# Minibinder edits against a RimK-type ATP-grasp protein

The target was an ATP-grasp fold RimK-type domain-containing protein from Pseudomonadota.

Target sequence, possibly a single domain: MKNYVLILSSMYDFSTDLVVQRLENNGDNFIRLNKEQLSDYEIFLDPINTILRVKGEYVDVETSNVKSVWFRQPVFLRNTPGRSIDINEQLSLSQWNAFLRGLMVFDKAYWMNWPQATYAAESKPYQLMIAKKIGFSVPQTIISNSLGFEKLPSTKFIIKSMDTVLLKENDDCYFTYTSKANPADFTLDKTKQAPITFQEYIEDKLDIRVTIVGSKVYAVAIKSNGNAISDDWRTLKKEDLEYIDIELPVRIKKLCIEYVKLLGLNYGAIDFIKTKDEYIFIEINPTGEWGWLSNDKREIDYDIAKKLSEAN

Starting binder: DDDDDDEKDEKKVLEILRIKLAIYEEYGVKDDKKIIKLPKSVAKNLGKFSKKAKDRAVKKFVKEVKKR

Predicted complex (target, then binder):
């Protein structure tokens, strides 16, 4: 009787390709459901008997034995369409979202990550509150649809969205990222349109990405042309970035593991800013991208595949 | 007619593999083994297409990658 890894992802996700290759090489049985391809199959879920069937022209798999679920959260769960969509497409999107979440009927499986934990951990204000509570240094932060910079102790600040959002205009796509700002850039009429995050500006910083898989921790400093990056490193091309392995202080490493566990997560990507004296927590992404960080020294794909494969 | 369907499916698979290559290159993947092996794994697991169409697309894709 085959025991399956269930993968809920996107056809275009690079990190998923890496993990699937590991599972394939191990001889693991898996079902990959990509959000773009769901309608290519006849899919049947019996929730009472906990049976899933995925039937296509060249594949037909039926199982009640799911040992693990990789909830690689489909990108569209929190994104808005960049266009008007008709009622049939609205129905399709809403019902497939409900169906993917409904796979929680496999509640005895190992989840990376459980949907409720994922949604809670995506809240930026909640992330900062919990990070401070367990002992991370966090930047001073005000969320406001007004002149939030007036509540900060410094005249230097950054602004950012509360959620990283994919915005579409015509055929172009934009992610909302961090930018440096001045008080003169704001008027009350425009600012009141939506709340944003006002956060202290940290000078002479080095960006640190920490990837946590269970108790495994991988930390890199992110540079460009041998130098620290003054702006948001996520706006630069991945191929132009340098990822330099670093060793976290033991205290910071332990806090990272504790933080991920406290949030009910088995995977998380944490961004820090390192100054001369401290690591400052910026955010966690429970579905954060990591594929470009995975290599022979940082076998993140192996660690994830191992967790999914070895689950009972 | 089966050959015509396989040629259409081959074209679709090959397009998917080319999209994957572009994504990998955008993310800075330069390892020739990954650039070939990962799309092969992706093609293997596409249940919409026949094995024949997938195998043909992979052969063409590998040739295209090696010419670069």
């Amino acid at each position: 009787m085959k025991n399956y890894v269930l993968i809920l992802s996107s056809m275009y996700d690079f990190s998923t390709d890496l993990v699937v290759q590991r599972l394939e090489n191990n001889g693991d049985n898996f079902i990959r459901l990509n959000k773009e391809q769901l309608s290519d199959y006849e899919i049947f879920l019996d929730p009472i008997n906990t049976i899933l069937r995925v039937k296509g022209e060249y594949v037909d798999v039926e199982t009640s034995n799911v040992k693990s679920v990789w909830f690689r959260q489909p990108v569209f769960l929190r994104n808005t369409p960049g266009r008007s969509i008709d009622i049939n497409e609205q129905l399709s999107l809403s019902q497939w979202n409900a169906f993917l979440r409904g796979l929680m009927v496999f509640d005895k499986a190992y989840w990376m990550n459980w949907p409720q934990a994922t949604y809670a951990a995506e809240s930026k204000p909640y992330q900062l509150m919990i990070a401070k509570k367990i002992g991370f240094s966090v930047p001073q932060t005000i969320i406001s649809n007004s002149l939030g910079f007036e509540k900060l102790p410094s005249t230097k600040f950054i602004i950012k969205s509360m959620d990283t959002v994919l915005l579409k205009e015509n055929d172009d796509c934009y992610f909302t990222y961090t930018s440096k700002a001045n008080p003169a850039d704001f008027t009350l009429d425009k600012t009141k349109q939506a709340p944003i995050t006002f956060q202290e500006y940290i000078e002479d910083k080095l960006d640190i990405r920490v990837t946590i898989v269970g108790s495994k921790v991988y930390a890199v400093a992110i540079k460009s042309n041998g130098n620290a990056i003054s702006d948001d490193w996520r706006t630069l091309k991945k191929e132009d970035l340098e990822y330099i392995d670093i060793e976290l202080p033991v205290r910071i490493k332990k806090l990272c593991i504790e933080y991920v566990k406290l949030l009910g997560l088995n995977y998380g990507a944490i961004d820090f800013i390192k100054t001369k004296d401290e690591y400052i927590f910026i955010e966690i992404n429970p579905t954060g991208e990591w594929g470009w960080l995975s290599n022979d020294k940082r076998e993140i794909d192996y660690d994830i595949a191992k967790k999914l494969s070895e689950a009972n | 007619d089966d050959d015509d369907d396989d040629e259409k499916d081959e074209k679709k698979v090959l397009e998917i593999l080319r999209i994957k290559l572009a994504i990998y290159e955008e993310y800075g993947v330069k390892d020739d083994k990954k650039i070939i092996k990962l799309p092969k794994s992706v093609a293997k697991n596409l249940g919409k297409f026949s094995k024949k169409a997938k195998d043909r697309a992979v052969k063409k894709f590998v040739k295209e990658v090696k010419k670069r």

All structures and changes in binding described here were predicted by computer, and none was measured in the lab.

Mutant 1. Ile19→Pro + Glu25→Thr + Phe49→His scored far below the starting design, the first baseline. The model could not place this binder reliably. Ile19, in the binder's first helix, had rested against target Tyr12, while the other two residues only grazed the target. Proline cannot donate a backbone hydrogen bond and may have distorted the helix.

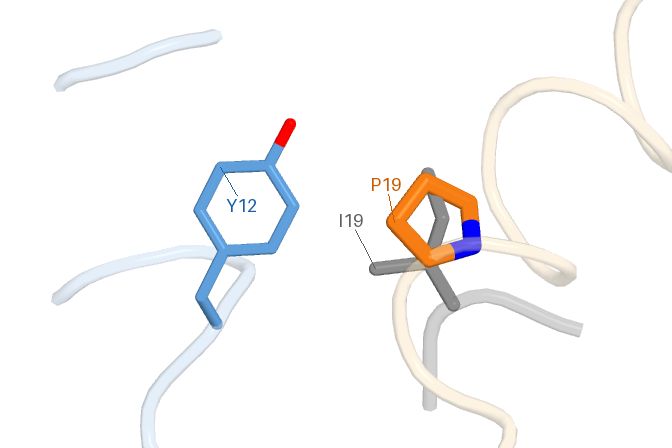
Ile19→Pro near target Tyr12, overlaid on the baseline pose, with the old side chain gray, the new one orange and target residues blue. Each close-up shows one of several predicted models, with close polar atoms joined by dashes; the text counts only contacts that most of the models share.

Mutant 2. Ile16→Leu + Lys20→Phe + Lys37→Glu was computed to be strongly unfavorable. No dependable binding arrangement emerged. In the first helix, Ile16 had touched target Met11, and Lys20 had formed a salt bridge with target Asp17 and a hydrogen bond to the Met11 backbone. A phenylalanine side chain can make neither bond. Lys37, in the second helix, had lain against target Gln21, so that change may also have mattered.

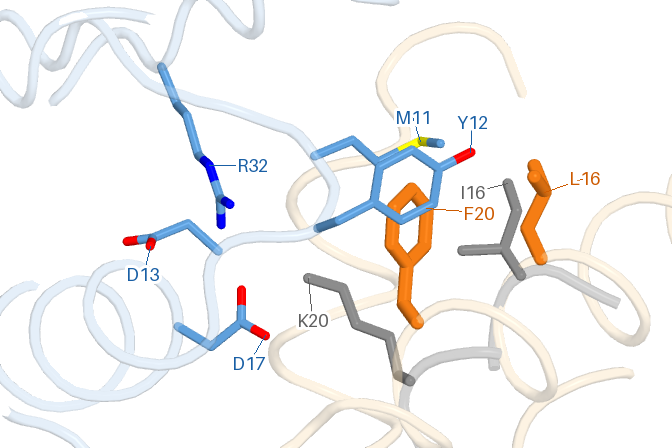
Lys20→Phe and Ile16→Leu overlaid on the baseline pose, with target Met11, Tyr12, Asp13, Asp17 and Arg32.

Mutant 3. With Lys20→Tyr + Phe49→Tyr, the binder was much less likely to bind, by the model. Its position on the target was uncertain. Phe49, in a binder loop, had only brushed target Tyr58, making the loss of Lys20 the likelier cause. Tyrosine can form hydrogen bonds but offers no positive charge to target Asp17.

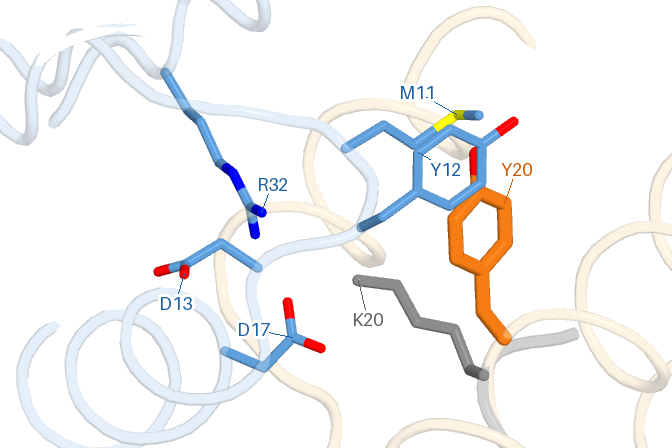
Lys20→Tyr overlaid on the baseline pose, with target Met11, Tyr12, Asp13, Asp17 and Arg32.

Mutant 4. Ser41→Thr + Phe49→Tyr scored far above the baseline and replaced it. In the second helix, Ser41 had hydrogen-bonded to target Glu24. Thr41 instead bonded to target Gln21 and fitted against both residues, while binder Lys20 settled against target Asp17. Threonine keeps the hydroxyl and adds a methyl group, which plausibly filled this spot better. Tyr49 still only skimmed target Tyr58, although neither edit was tested alone.

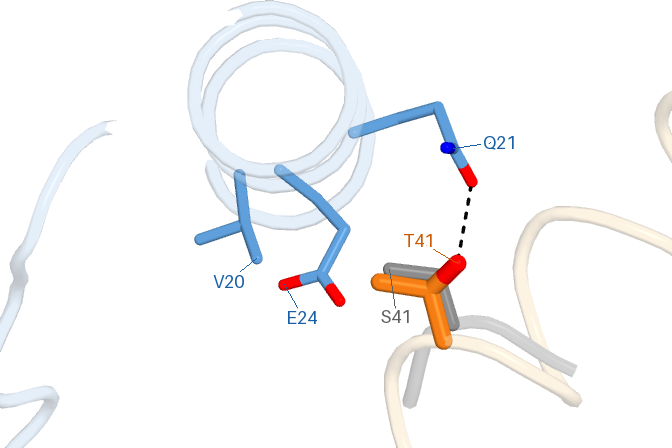
Ser41→Thr with target Val20, Gln21 and Glu24.

Mutant 5. Ile23→Leu + Lys44→Ala + Tyr49→Arg was computed to be highly unfavorable. The model found no convincing complex. Ile23, in the first helix, had sat against target Tyr12, and leucine offers the same size with different branching. Alanine removed the salt bridge from Lys44, in the second helix, to target Glu24, and arginine put a charge at the edge of the interface. Their effects could not be separated.

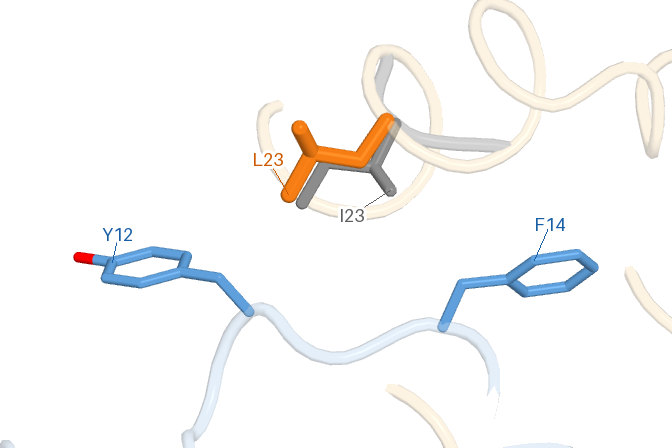
Ile23→Leu overlaid on the baseline pose, with target Tyr12 and Phe14.

Mutant 6. Lys20→Gln + Ile23→Asp + Tyr27→Phe scored far below the baseline. The binder had no reliable placement. Glutamine lacked the charge to pair with target Asp17, and aspartate replaced a nonpolar contact on target Tyr12 with an acid that is costly to bury. Either seemed more disruptive than removing the hydroxyl of binder Tyr27, which had lain against target Phe14, Lys238, Glu289 and Trp292.

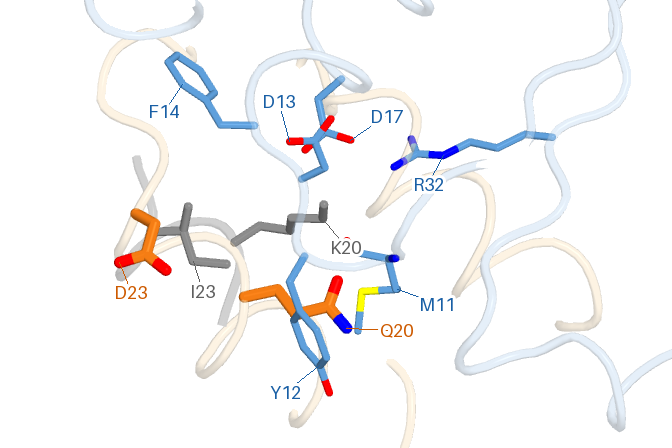
Lys20→Gln and Ile23→Asp overlaid on the baseline pose, with target Met11, Tyr12, Asp13, Phe14, Asp17 and Arg32.

Mutant 7. By the model, Tyr24→Trp + Lys44→Arg + Lys48→Arg was far less likely to bind. The arginines preserved the salt bridges from binder positions 44 and 48 to target Glu24 and Asp40, respectively. In the first helix, Trp24 still touched target Phe14 but lost the tyrosine's packing and hydrogen bond with target Asp17. Binder Lys20, Lys37 and Thr41 also lost some packing, suggesting that the larger ring disturbed the fit.

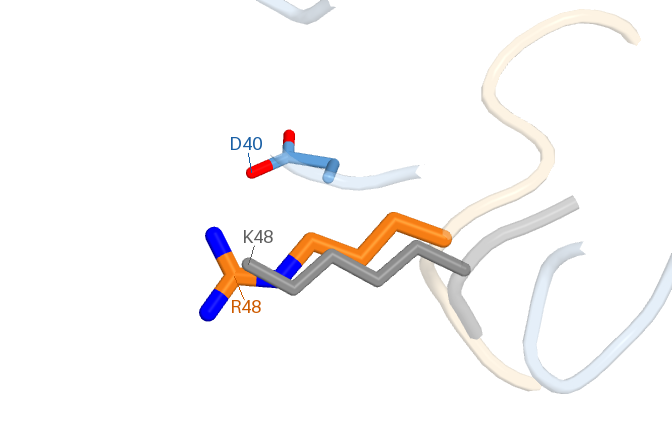
Lys48→Arg with target Asp40.

Mutant 8. Thr41→Asp + Lys48→Arg + Ser50→Thr was computed to be unfavorable. The binder shifted on the target. Asp41 gave up the threonine's contacts and sat near target Glu24, where like charges probably repelled. In the binder loop, Thr50 lost the serine's contact with target Tyr58. Arg48 kept its salt bridge and added hydrogen bonds with target Glu36 and Asp40, apparently too little to compensate.

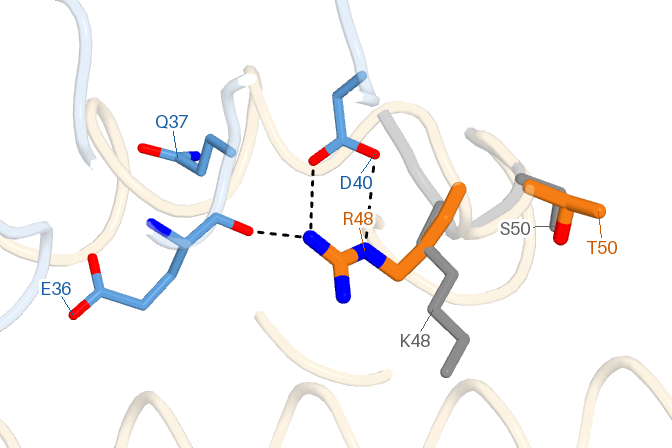
Lys48→Arg and Ser50→Thr with target Glu36, Gln37 and Asp40, the old binder overlaid on the new pose.

Mutant 9. A large drop below the baseline score followed Ile23→His + Leu38→Tyr. The model could not settle on a complex. Histidine put a polar ring where Ile23 had met target Tyr12. Leu38, in the second helix, had nestled against target Leu18 and Gln21, where tyrosine may have been too bulky.

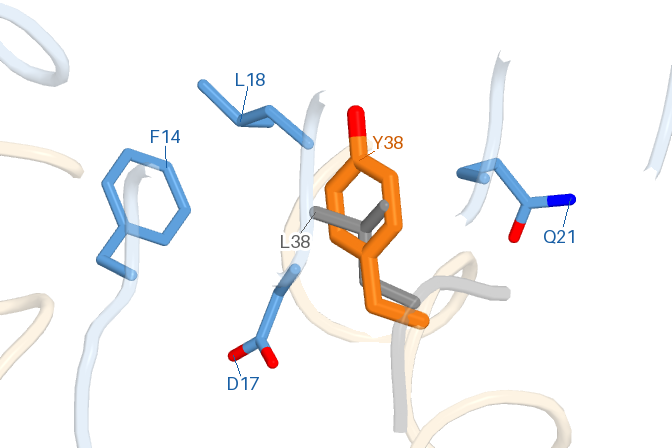
Leu38→Tyr with target Phe14, Asp17, Leu18 and Gln21.

Mutant 10. Asp1→Ser + Ile19→Lys + Pro39→Ala was more likely to bind, by the model, and became the baseline. Lys19 kept the contact with target Tyr12, since lysine's long carbon chain can lie along a ring. Positions 1 and 39 made no lasting contact before or after, though removing a proline may have steadied the second helix. Binder Leu38 gained packing on target Asp17, and Leu46 took over from Ile16 against target Met11. No single edit could be credited.

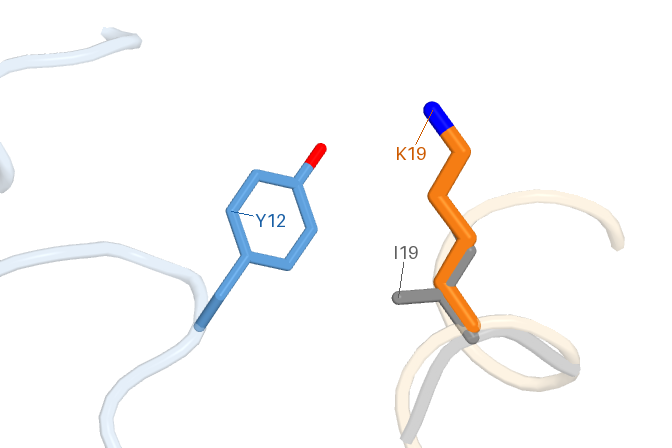
Ile19→Lys with target Tyr12.

Mutant 11. Leu46→Val + Ser50→Ile scored below the baseline. In the binder loop, the shorter Val46 no longer reached target Met11 and only grazed target Gln37, while Ile50 kept the contact with target Tyr58. Binder Ile16 returned to Met11, but the loss of leucine's reach was a plausible reason for the decline.

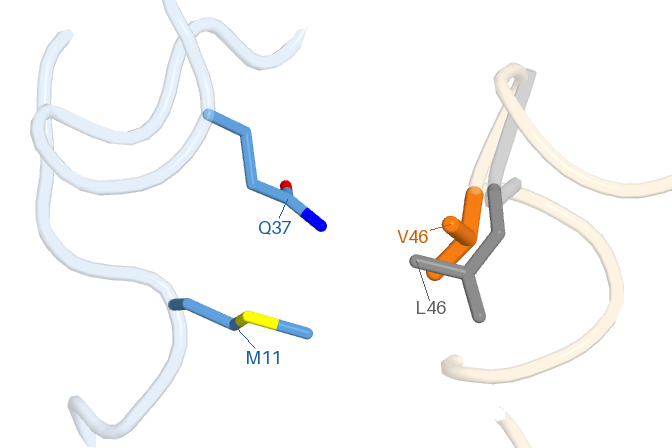
Leu46→Val with target Met11 and Gln37.

Mutant 12. The model computed Lys19→Arg + Tyr24→Asn + Lys44→Tyr to be strongly unfavorable. Arg19 stayed against target Tyr12, but Tyr44 lost the salt bridge to target Glu24. The short Asn24 hardly reached target Phe14 and no longer bonded to Asp17. Together with mutant 7, this suggested that position 24 needed both tyrosine's ring and its hydroxyl.

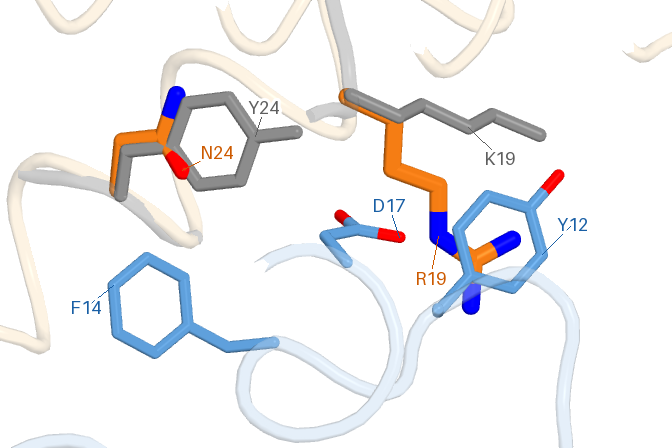
Tyr24→Asn and Lys19→Arg with target Tyr12, Phe14 and Asp17.

Mutant 13. Tyr27→Asn + Lys34→Ala scored about level with the baseline and was not kept. In the first helix, Asn27 still touched target Phe14 and Trp292, and it traded packing on target Lys238 for a hydrogen bond. Ala34, in the second helix, lost only a faint contact with target Leu18. An aromatic ring therefore seemed optional at position 27.

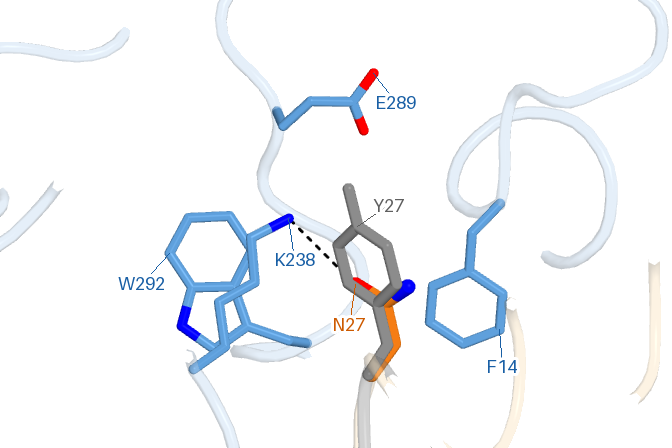
Tyr27→Asn with target Phe14, Lys238, Glu289 and Trp292.

Mutant 14. Glu26→Arg + Asn45→Ile left the binder less likely to bind, by the model. Position 26 remained in marginal contact with target Glu239, and the new positive charge formed no salt bridge. In the second helix, Ile45 kept the asparagine's contact with target Phe30 and added one with Arg32. These contacts did not explain the decline.

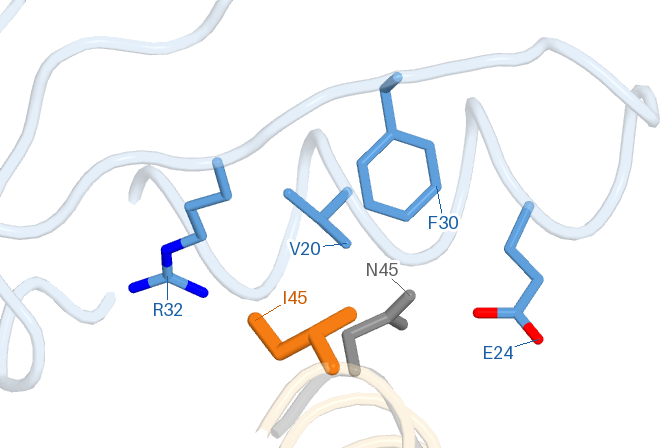
Asn45→Ile with target Val20, Glu24, Phe30 and Arg32.

Mutant 15. Lys20→Ala + Thr41→Asp was computed to be very unfavorable. The binder moved, and neither new residue held a contact. Alanine was too short to replace the lysine's bonds to target Met11 and Asp17, and aspartate lost the threonine's hold on target Gln21 and Glu24. Binder Tyr24 also lost its packing on Asp17. Both helices appeared to have lost an anchor.

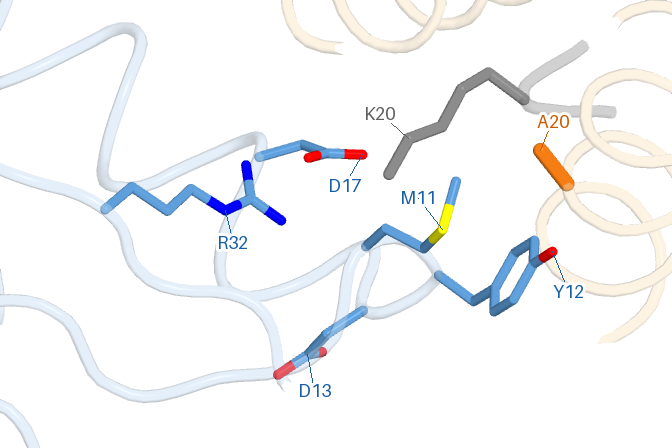
Lys20→Ala with target Met11, Tyr12, Asp13, Asp17 and Arg32.

Mutant 16. Ile16→Val + Val29→Pro + Tyr49→Leu scored far below the baseline. No trustworthy complex was predicted. Ile16 and Tyr49 had been only lightly engaged, whereas Val29, in the loop between the binder's helices, had leaned on target Phe14. Proline may have bent that loop out of position.

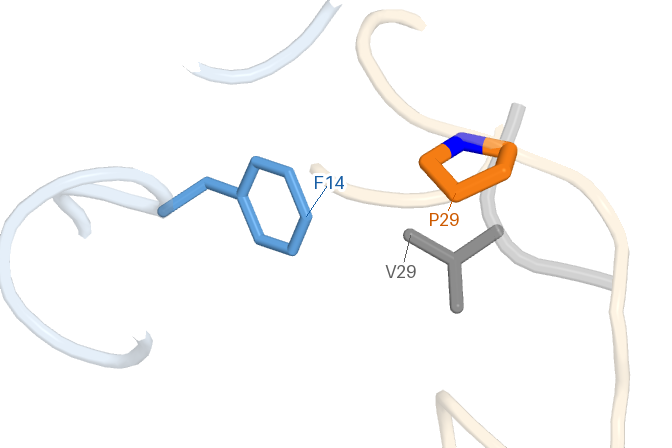
Val29→Pro overlaid on the baseline pose, with target Phe14.

Mutant 17. Tyr27→Gln + Lys44→Tyr was computed to be roughly neutral, and the baseline stayed. Gln27 retained target Phe14 but lost Lys238 and Trp292. Tyr44 made no lasting contact, although binder Asn45 picked up a hydrogen bond to target Glu24. The Lys44 salt bridge thus looked dispensable, which pointed further toward Tyr24→Asn as the main problem in mutant 12.

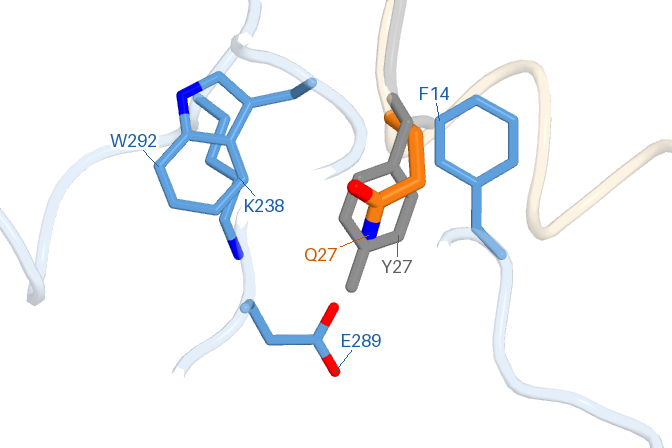
Tyr27→Gln with target Phe14, Lys238, Glu289 and Trp292.

The best design was mutant 10, carrying Asp1→Ser + Ile19→Lys + Pro39→Ala + Ser41→Thr + Phe49→Tyr. It had a confidently modelled interface and was predicted to be far more likely to bind than the start.

Final binder: SDDDDDEKDEKKVLEILRKKLAIYEEYGVKDDKKIIKLAKTVAKNLGKYSKKAKDRAVKKFVKEVKKR

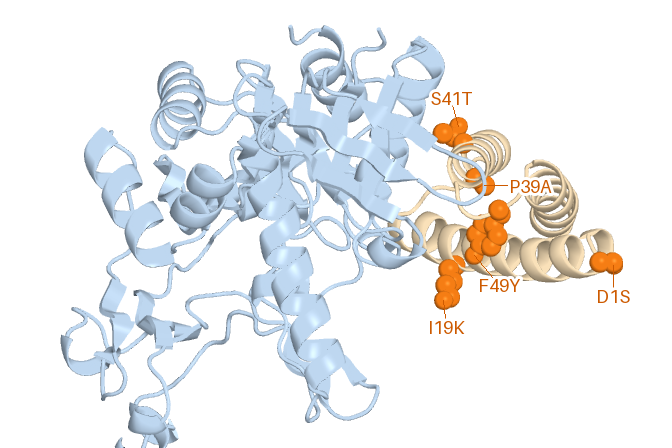
The final complex, with the target pale blue, the binder pale orange and side chains that differ from the start as orange spheres.

Because every mutant combined edits, the preferences at individual positions remained inferences. The predictions favored a binder built around target Asp17, with Lys20 supplying a long, positive side chain and Tyr24 supplying a hydroxyl and a ring against target Phe14. Nonpolar surface from binder Ile23 and the chain of Lys19 covered target Tyr12, and Val29 added to the cover on Phe14.

Along the second helix and following loop, the predictions favored Leu38 against target Leu18, a small, neutral, hydroxyl-bearing Thr41 at target Gln21 and Glu24, and Leu46 reaching target Met11. Binder Gly47 made backbone hydrogen bonds with target Tyr41 and Tyr58, and Lys48 paired with target Asp40. Binder position 27 tolerated smaller polar side chains, and position 44 could do without its charge, though neither change brought a gain.

The predictions argued against replacing binder Lys20, Ile23 or Tyr24, placing an acid at position 41 beside target Glu24, enlarging Leu38, shortening Leu46, or putting proline at positions 19 or 29.